# Fitting a helical minibinder to a PAS domain

How does a small protein cover an oily surface that has charged edges? That is the problem posed by this site on a PAS domain-containing protein from Burkholderiales, where leucines, methionines and valines lie beside acidic residues.

Target sequence: MAPVDSEDSDPGLARELDLMMQFLHLAPVGLLRVDRAGTIVLMNPTAAQLLALLGLGREAPGRLPNLFDLTDRVAPDIRTLVSLFNDDSGVVLDKYRVLLDKADAGGRPAGAPIALGITALRLPADPDSLMVVVTDESSTVRLQRLQSQWLR

Starting binder: SKTMEIFEKARRKLEEAKKSKVVRKDIREALKEFRKEMKEAGFDYSSINLILLWGIVQRSKSILKNQ

This is the structural model for those sequences.
């Protein structure tokens, strides 16, 4: 009979990697991997929830989800900034703010996010992938708007 | 930055492990060292650090899958 991990006799390593992946899968931020064309290759459930606000799941039949297509209406600079990044690795976007409250979100449920933050890196071992985190920045934006009204 | 230096060191160790005759052992040692260094550096769960962690895990799994 093959070992529990058929390519590997080291169950401690496999369990450790699975634990790390479970942590990332359950993270309260959206995680996704995107190819050079913008096609979303992998995402966790939080990423799917947040990107649904930009239209994820409403693609034309036969089209794969694409990050740049999702962001173009509200933040078209993202496509440009990613395309202009010339280094082999590094920070491409550092919590780039995407405002949702006046874009295509007519009829948005009460309490829905009004702002996202997008952080993107290229990693040296995988230069053809863009590794992305999407965060809900709504509380930050709401606080900043209140402070602007109060403190000048 | 300190975090990027720790990531680059771990990445290089994973590429060395890929060429090793004891691939799984070398990956385990690289991951243990990576976690220790990130803990000592005061790792927080910023978006950049989460991406770096995710990148290390994904590369490790990719190397193992191709064994």
């Amino acid at each position: 009979m093959a070992p529990v991990d058929s390519e590997d006799s080291d169950p401690g390593l496999a369990r450790e990697l699975d634990l790390m992946m479970q942590f990332l899968h359950l993270a309260p931020v959206g995680l996704l991997r995107v190819d050079r064309a913008g096609t979303i290759v992998l995402m966790n459930p939080t990423a799917a929830q947040l990107l649904a606000l930009l239209g994820l799941g409403r693609e034309a039949p036969g089209r794969l989800p694409n990050l740049f297509d999702l962001t173009d209406r509200v933040a078209p600079d993202i496509r440009t900034l990613v395309s202009l990044f010339n280094d082999d690795s590094g920070v491409v976007l550092d919590k780039y703010r995407v405002l949702l409250d006046k874009a295509d979100a007519g009829g948005r449920p009460a309490g829905a996010p009004i702002a996202l933050g997008i952080t993107a890196l290229r990693l040296p071992a995988d230069p053809d992938s863009l590794m992305v985190v999407v965060t809900d920045e709504s509380s930050t934006v709401r606080l900043q708007r209140l402070q602007s009204q109060w403190l000048r | 930055s300190k975090t990027m230096e720790i990531f680059e060191k771990a990445r290089r160790k994973l590429e060395e492990a890929k060429k090793s005759k004891v691939v799984r052992k070398d990956i385990r040692e690289a991951l243990k060292e990576f976690r220790k260094e990130m803990k000592e550096a005061g790792f927080d769960y910023s978006s950049i650090n989460l991406i770096l962690l995710w990148g290390i895990v994904q590369r490790s799994k990719s190397i193992l899958k191709n064994q």

The binder has three helices. Each variant is compared with the baseline, the best design so far, and its edits are kept only if it does better. All structures and effects come from a prediction model, so real binding may differ.

## The helical face and its acidic edge

What does R11K + R28S + L64E do to the starting design?

Result: The combination is predicted to be damaging, and the model cannot place the variant reliably. Binder Arg11 lay against target Pro124 and Ala125, Arg28 formed a salt bridge with target Asp10, and Leu64 touched target Leu13. Any of these edits could be responsible.

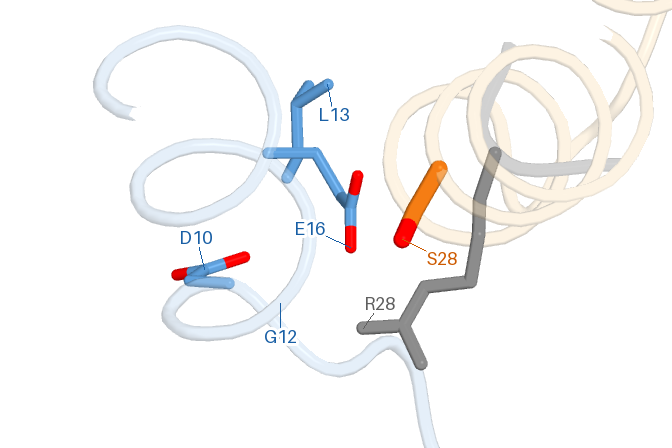
R28S near target Asp10, Leu13 and Glu16, with the old side chain gray, the new one orange and target residues blue. These views use one predicted model apiece and draw its polar contacts as dashes; the text counts only contacts that most of the models share.

How does I27T fare?

Result: The modelled interface deteriorates, leaving the pose uncertain. Binder Ile27 rested on target Leu13, and smaller, more polar threonine probably covers that leucine less well.

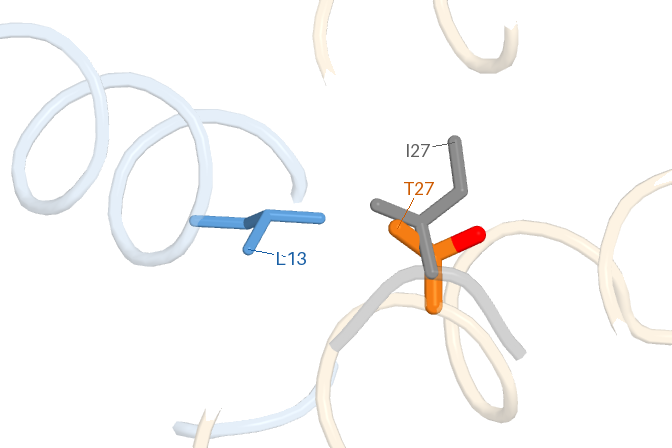
I27T beside target Leu13.

What about L31V + Y45K + L53K?

Result: These edits are computed to be very unfavorable, with no dependable pose. Binder Leu31 met target Leu17, Tyr45 met target Phe23, and Leu53 met target Met20, Phe23 and Leu24. Two lysines facing this oily patch are a plausible cause.

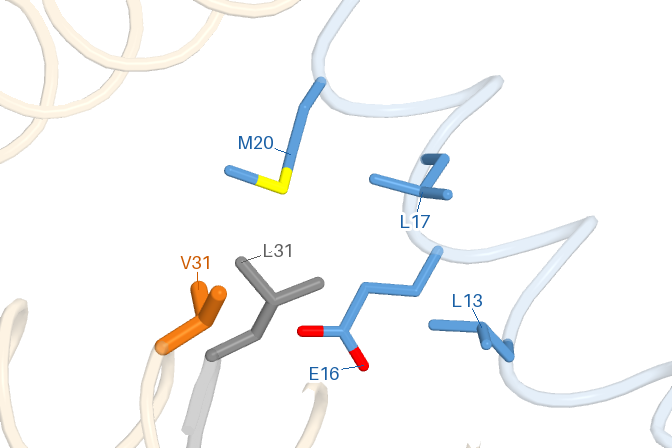
L31V overlaid on the baseline pose, near target Leu13, Leu17 and Met20.

How does the site respond to L53F + L64E?

Result: The pair is predicted to diminish binding sharply, and no clear placement emerges. Phenylalanine may crowd binder Leu53's place by target Met20, Phe23 and Leu24, while glutamate puts charge where the binder touched target Leu13.

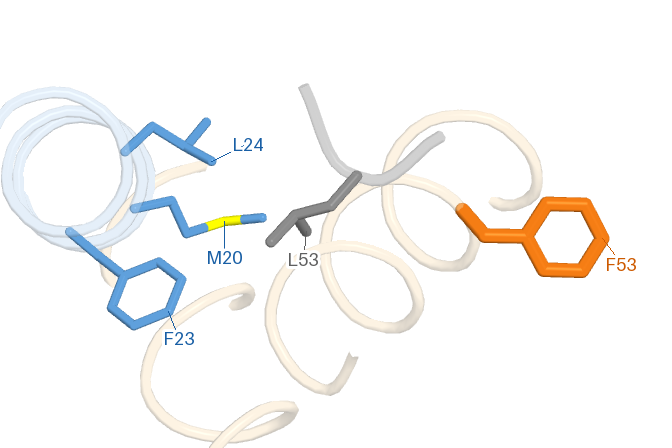
L53F overlaid on the baseline pose, by target Met20, Phe23 and Leu24.

What follows from R28N + R35N?

Result: The variant is computed to be unfavorable, and its position is unresolved. Binder Arg28 and Arg35 paired with target Asp10 and Glu16, respectively. Neutral asparagine can make neither salt bridge, which may explain the decline.

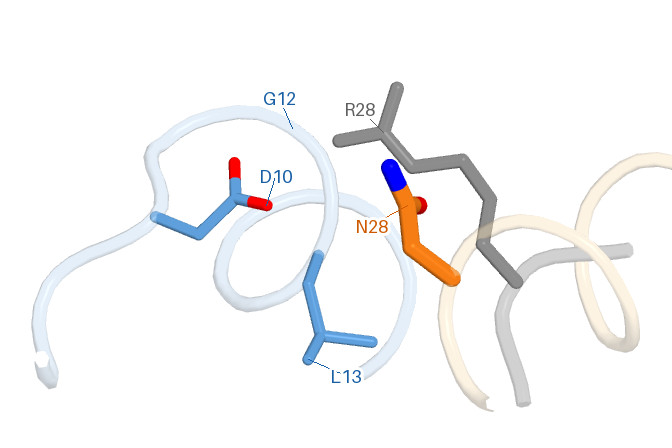
R28N near target Asp10, Gly12 and Leu13.

How about L50R + L64V?

Result: The modelled interface deteriorates badly, with no trustworthy pose. Binder Leu50 sat against target Phe23, and Leu64 against target Leu13. The added charge or valine's shorter reach could each weaken hydrophobic contact.

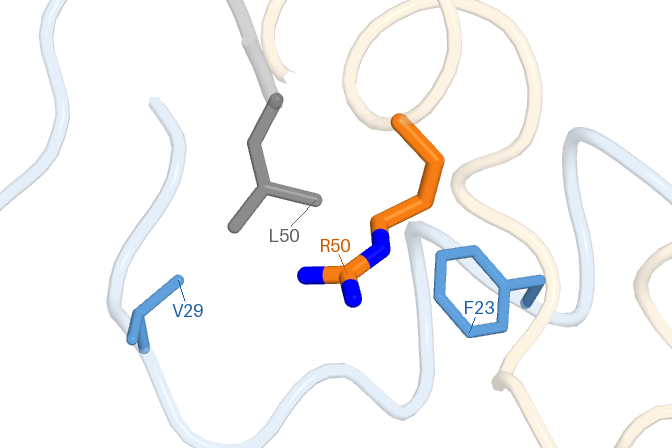
L50R overlaid on the baseline pose, near target Phe23 and Val29.

What does L31E do?

Result: It is predicted to boost binding greatly and becomes the baseline. Binder Leu31 rested on target Leu17, which Glu31 only grazes. Elsewhere, binder Val22 now touches target Asp8, and binder Val23 and Arg24 gain backbone hydrogen bonds to it. Binder Leu53 loses target Phe23, and Trp54 loses target Leu42. The gain may reflect this shifted fit, since glutamate's own contacts do not explain it.

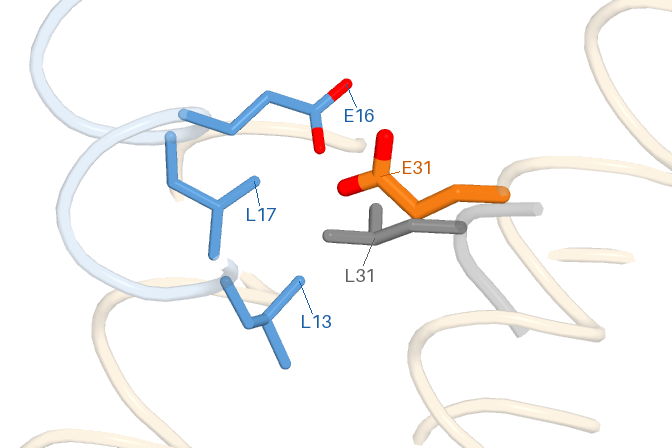
L31E near target Leu13, Glu16 and Leu17.

Does R24K + E31D change the picture?

Result: The pair is predicted to be highly damaging, and the pose becomes unreliable. Binder Arg24 held target Asp8 by a salt bridge and a backbone hydrogen bond, and touched target Asp10 and Leu13. Lysine keeps the charge but lacks arginine's broad, flat tip. That may matter, though shortening binder Glu31 could too.

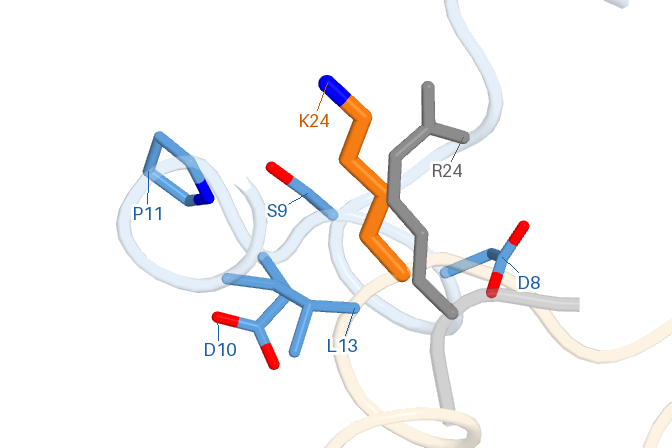
R24K overlaid on the baseline pose, near target Asp8, Asp10 and Leu13.

## Where sheet and helix meet

What happens with F7M + I51F?

Result: The modelled interface deteriorates severely, and the binder has no settled position. Its Phe7 lay on target Leu123 and Pro124, while Ile51 fitted among target Leu121, Leu123, Met131, Val132 and Val133. A rigid ring may be too bulky for isoleucine's place, but the edits are not separated here.

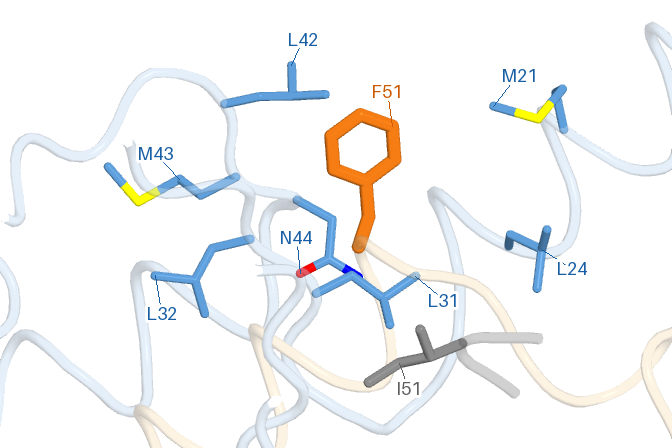
I51F overlaid on the baseline pose, with target Leu24, Leu31, Leu32 and Leu42.

What is the effect of W54F?

Result: This single edit is predicted to diminish binding greatly, leaving no credible pose. Binder Trp54 spanned target Met21 and Leu24 on the helix, and Leu31, Leu32 and Met131 on the sheet. Phenylalanine is probably too small to bridge them.

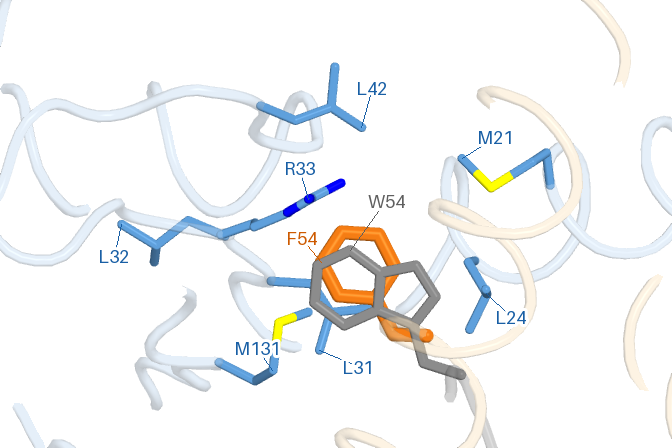
W54F among target Met21, Leu24, Leu31, Leu32 and Met131.

How does I48T + L53M + K61F fare?

Result: The set is computed to be strongly unfavorable, and its placement is doubtful. Binder Ile48 touched target Val91 and Leu121, and Leu53 touched target Met20. Binder Lys61 laid its carbon chain on target Leu17 and Met21 while pairing with Asp18, a double role that phenylalanine cannot fill. No single edit can be blamed.

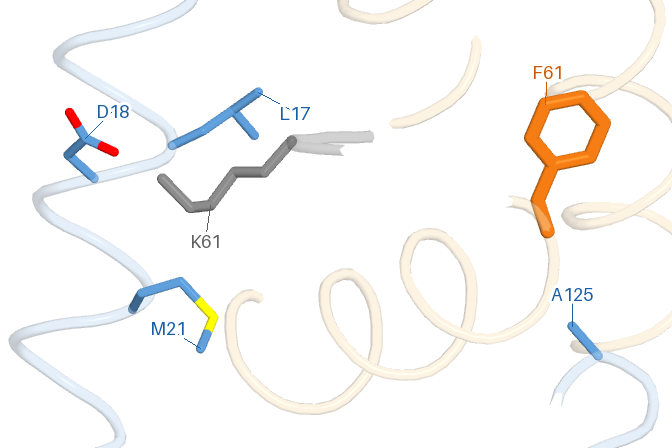
K61F overlaid on the baseline pose, near target Leu17, Asp18 and Met21.

## The flanking loops

What comes of V23L + R24M + L50R?

Result: These edits are predicted to be very damaging, with no convincing pose. Binder Val23 bonded to target Asp8 through the backbone, which leucine could in principle preserve, but methionine cannot keep Arg24's salt bridge to it. Binder Leu50 only brushed target Val29, so its contacts say little about the outcome.

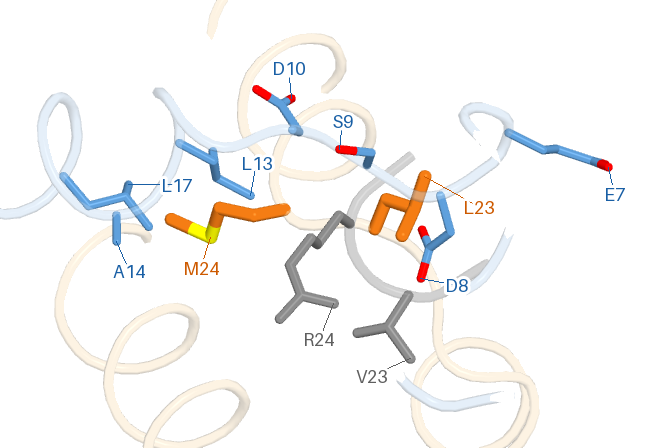
R24M + V23L overlaid on the baseline pose, near target Asp8, Asp10 and Leu13.

And F7R + R11S + Q58N?

Result: The modelled interface deteriorates markedly, and the arrangement is uncertain. Binder Phe7 and Arg11 together covered target Leu123, Pro124 and Ala125, while Gln58 reached target Met21. Losing a ring and shortening two side chains probably leaves less surface in contact.

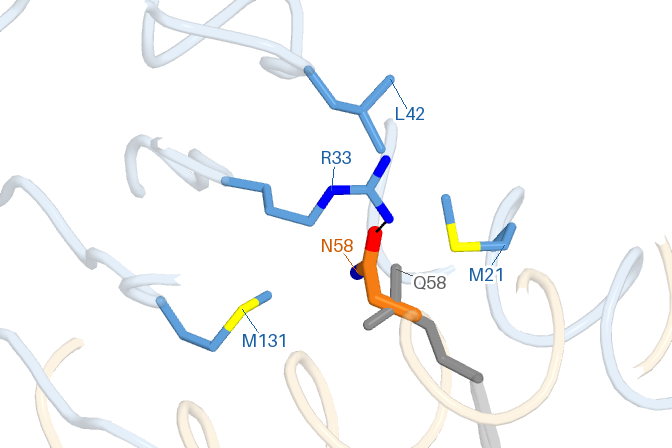
Q58N near target Met21, Arg33, Leu42 and Met131.

What does F7Y + R35F do?

Result: The pair is computed to be favorable and is carried forward. Binder Tyr7 keeps the ring contact with target Leu123 and Pro124. Binder position 35 trades a salt bridge with target Glu16 for hydrophobic contact with Met20, so that bridge appears dispensable. Binder Arg28 also settles against target Asp10, and Arg59 gains hydrogen bonds to the backbone of target Pro124 and Ala125. Either edit may supply the benefit.

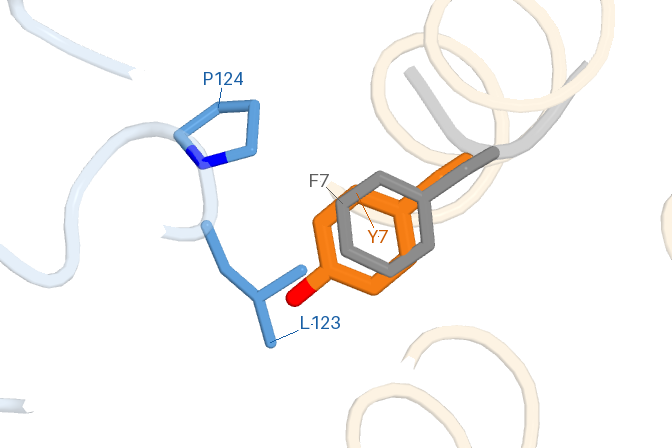
F7Y beside target Leu123 and Pro124.

## Helix 3 along the sheet

How does the site take E31L + S47P + Q58L?

Result: The modelled interface improves, and all three edits join the baseline. Binder Pro47 keeps serine's contacts with target Thr119 and Val133 and adds Lys95. Binder Leu58 meets target Met21 as glutamine did, now with an entirely nonpolar side chain. Binder Arg59 loses its new hydrogen bonds, and Arg28 leaves target Leu13. The restored binder Leu31, like Glu31, only skims target Leu13 and Leu17, so glutamate is apparently unnecessary in this setting.

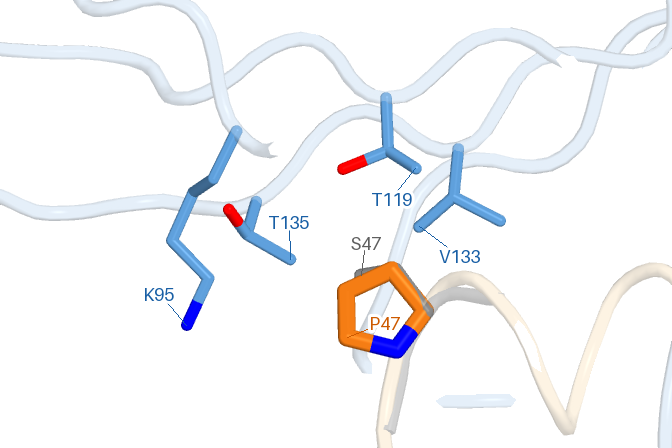
S47P near target Lys95, Thr119, Val133 and Thr135.

What does I51F do on its own?

Result: It is computed to be strongly unfavorable. Binder Phe51 keeps target Met131, Val132 and Val133, but exchanges target Leu121 and Leu123 for Leu31. Although a few contacts form elsewhere, binder Tyr7 loses target Pro124, Pro47 loses target Thr119, and Ile48 loses target Val91. The larger ring seems to disturb the fit along the sheet.

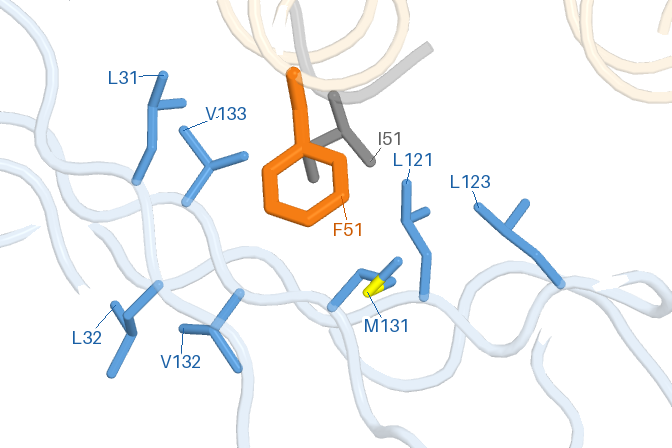
I51F among target Leu31, Leu121, Leu123, Met131, Val132 and Val133.

What happens with P47S?

Result: The reversal is predicted to diminish binding substantially. Binder Ser47 retains target Val133 but loses Lys95 and Thr119. Farther away, binder Arg24 loses its salt bridge to target Asp8, and Arg28 no longer rests against target Asp10. Proline's contribution is isolated here, and its rigid ring may both cover the sheet and steady helix 3.

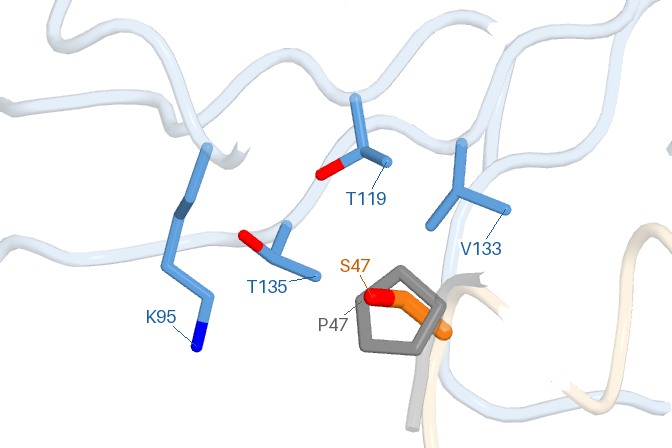
P47S near target Lys95, Thr119, Val133 and Thr135.

## What this target wants

The best design differs from the start by F7Y + R35F + S47P + Q58L. It is predicted to bind far better, and its interface is modelled with confidence.

Final binder: SKTMEIYEKARRKLEEAKKSKVVRKDIREALKEFFKEMKEAGFDYSPINLILLWGIVLRSKSILKNQ

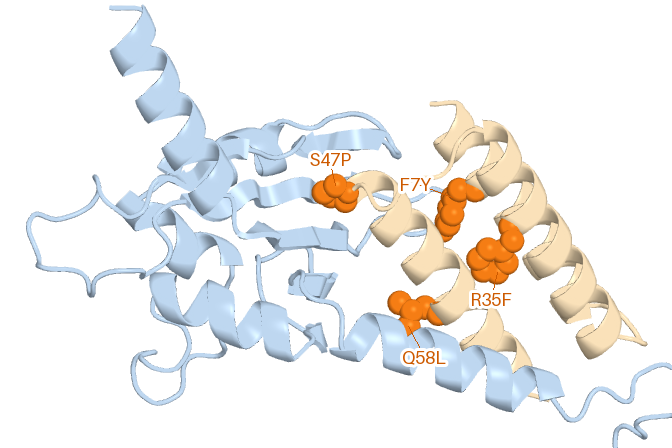
The final complex, with the target pale blue, the binder pale orange and side chains that differ from the start shown as orange spheres.

The predictions favor a closely fitted hydrophobic core on binder helix 3: proline at 47, isoleucine at 51 against the target's sheet, and tryptophan at 54 spanning sheet and helix. They also favor isoleucine at binder position 27, against target Leu13. Each of these preferences rests on a single edit.

Support is less direct for an aromatic ring at binder position 7 by target Leu123 and Pro124, and for nonpolar side chains at binder positions 35 and 58 by target Met20 and Met21. The same holds for binder Arg24, Arg28 and Lys61, whose positive charges meet target Asp8, Asp10 and Asp18. Binder position 31 shows no consistent preference.

The predictions argue against serine at binder position 47, a ring at 51, a smaller ring at 54 and threonine at 27. More tentatively, they discourage removing the positive charges along the acidic edge or adding charge at binder positions 50, 53 and 64.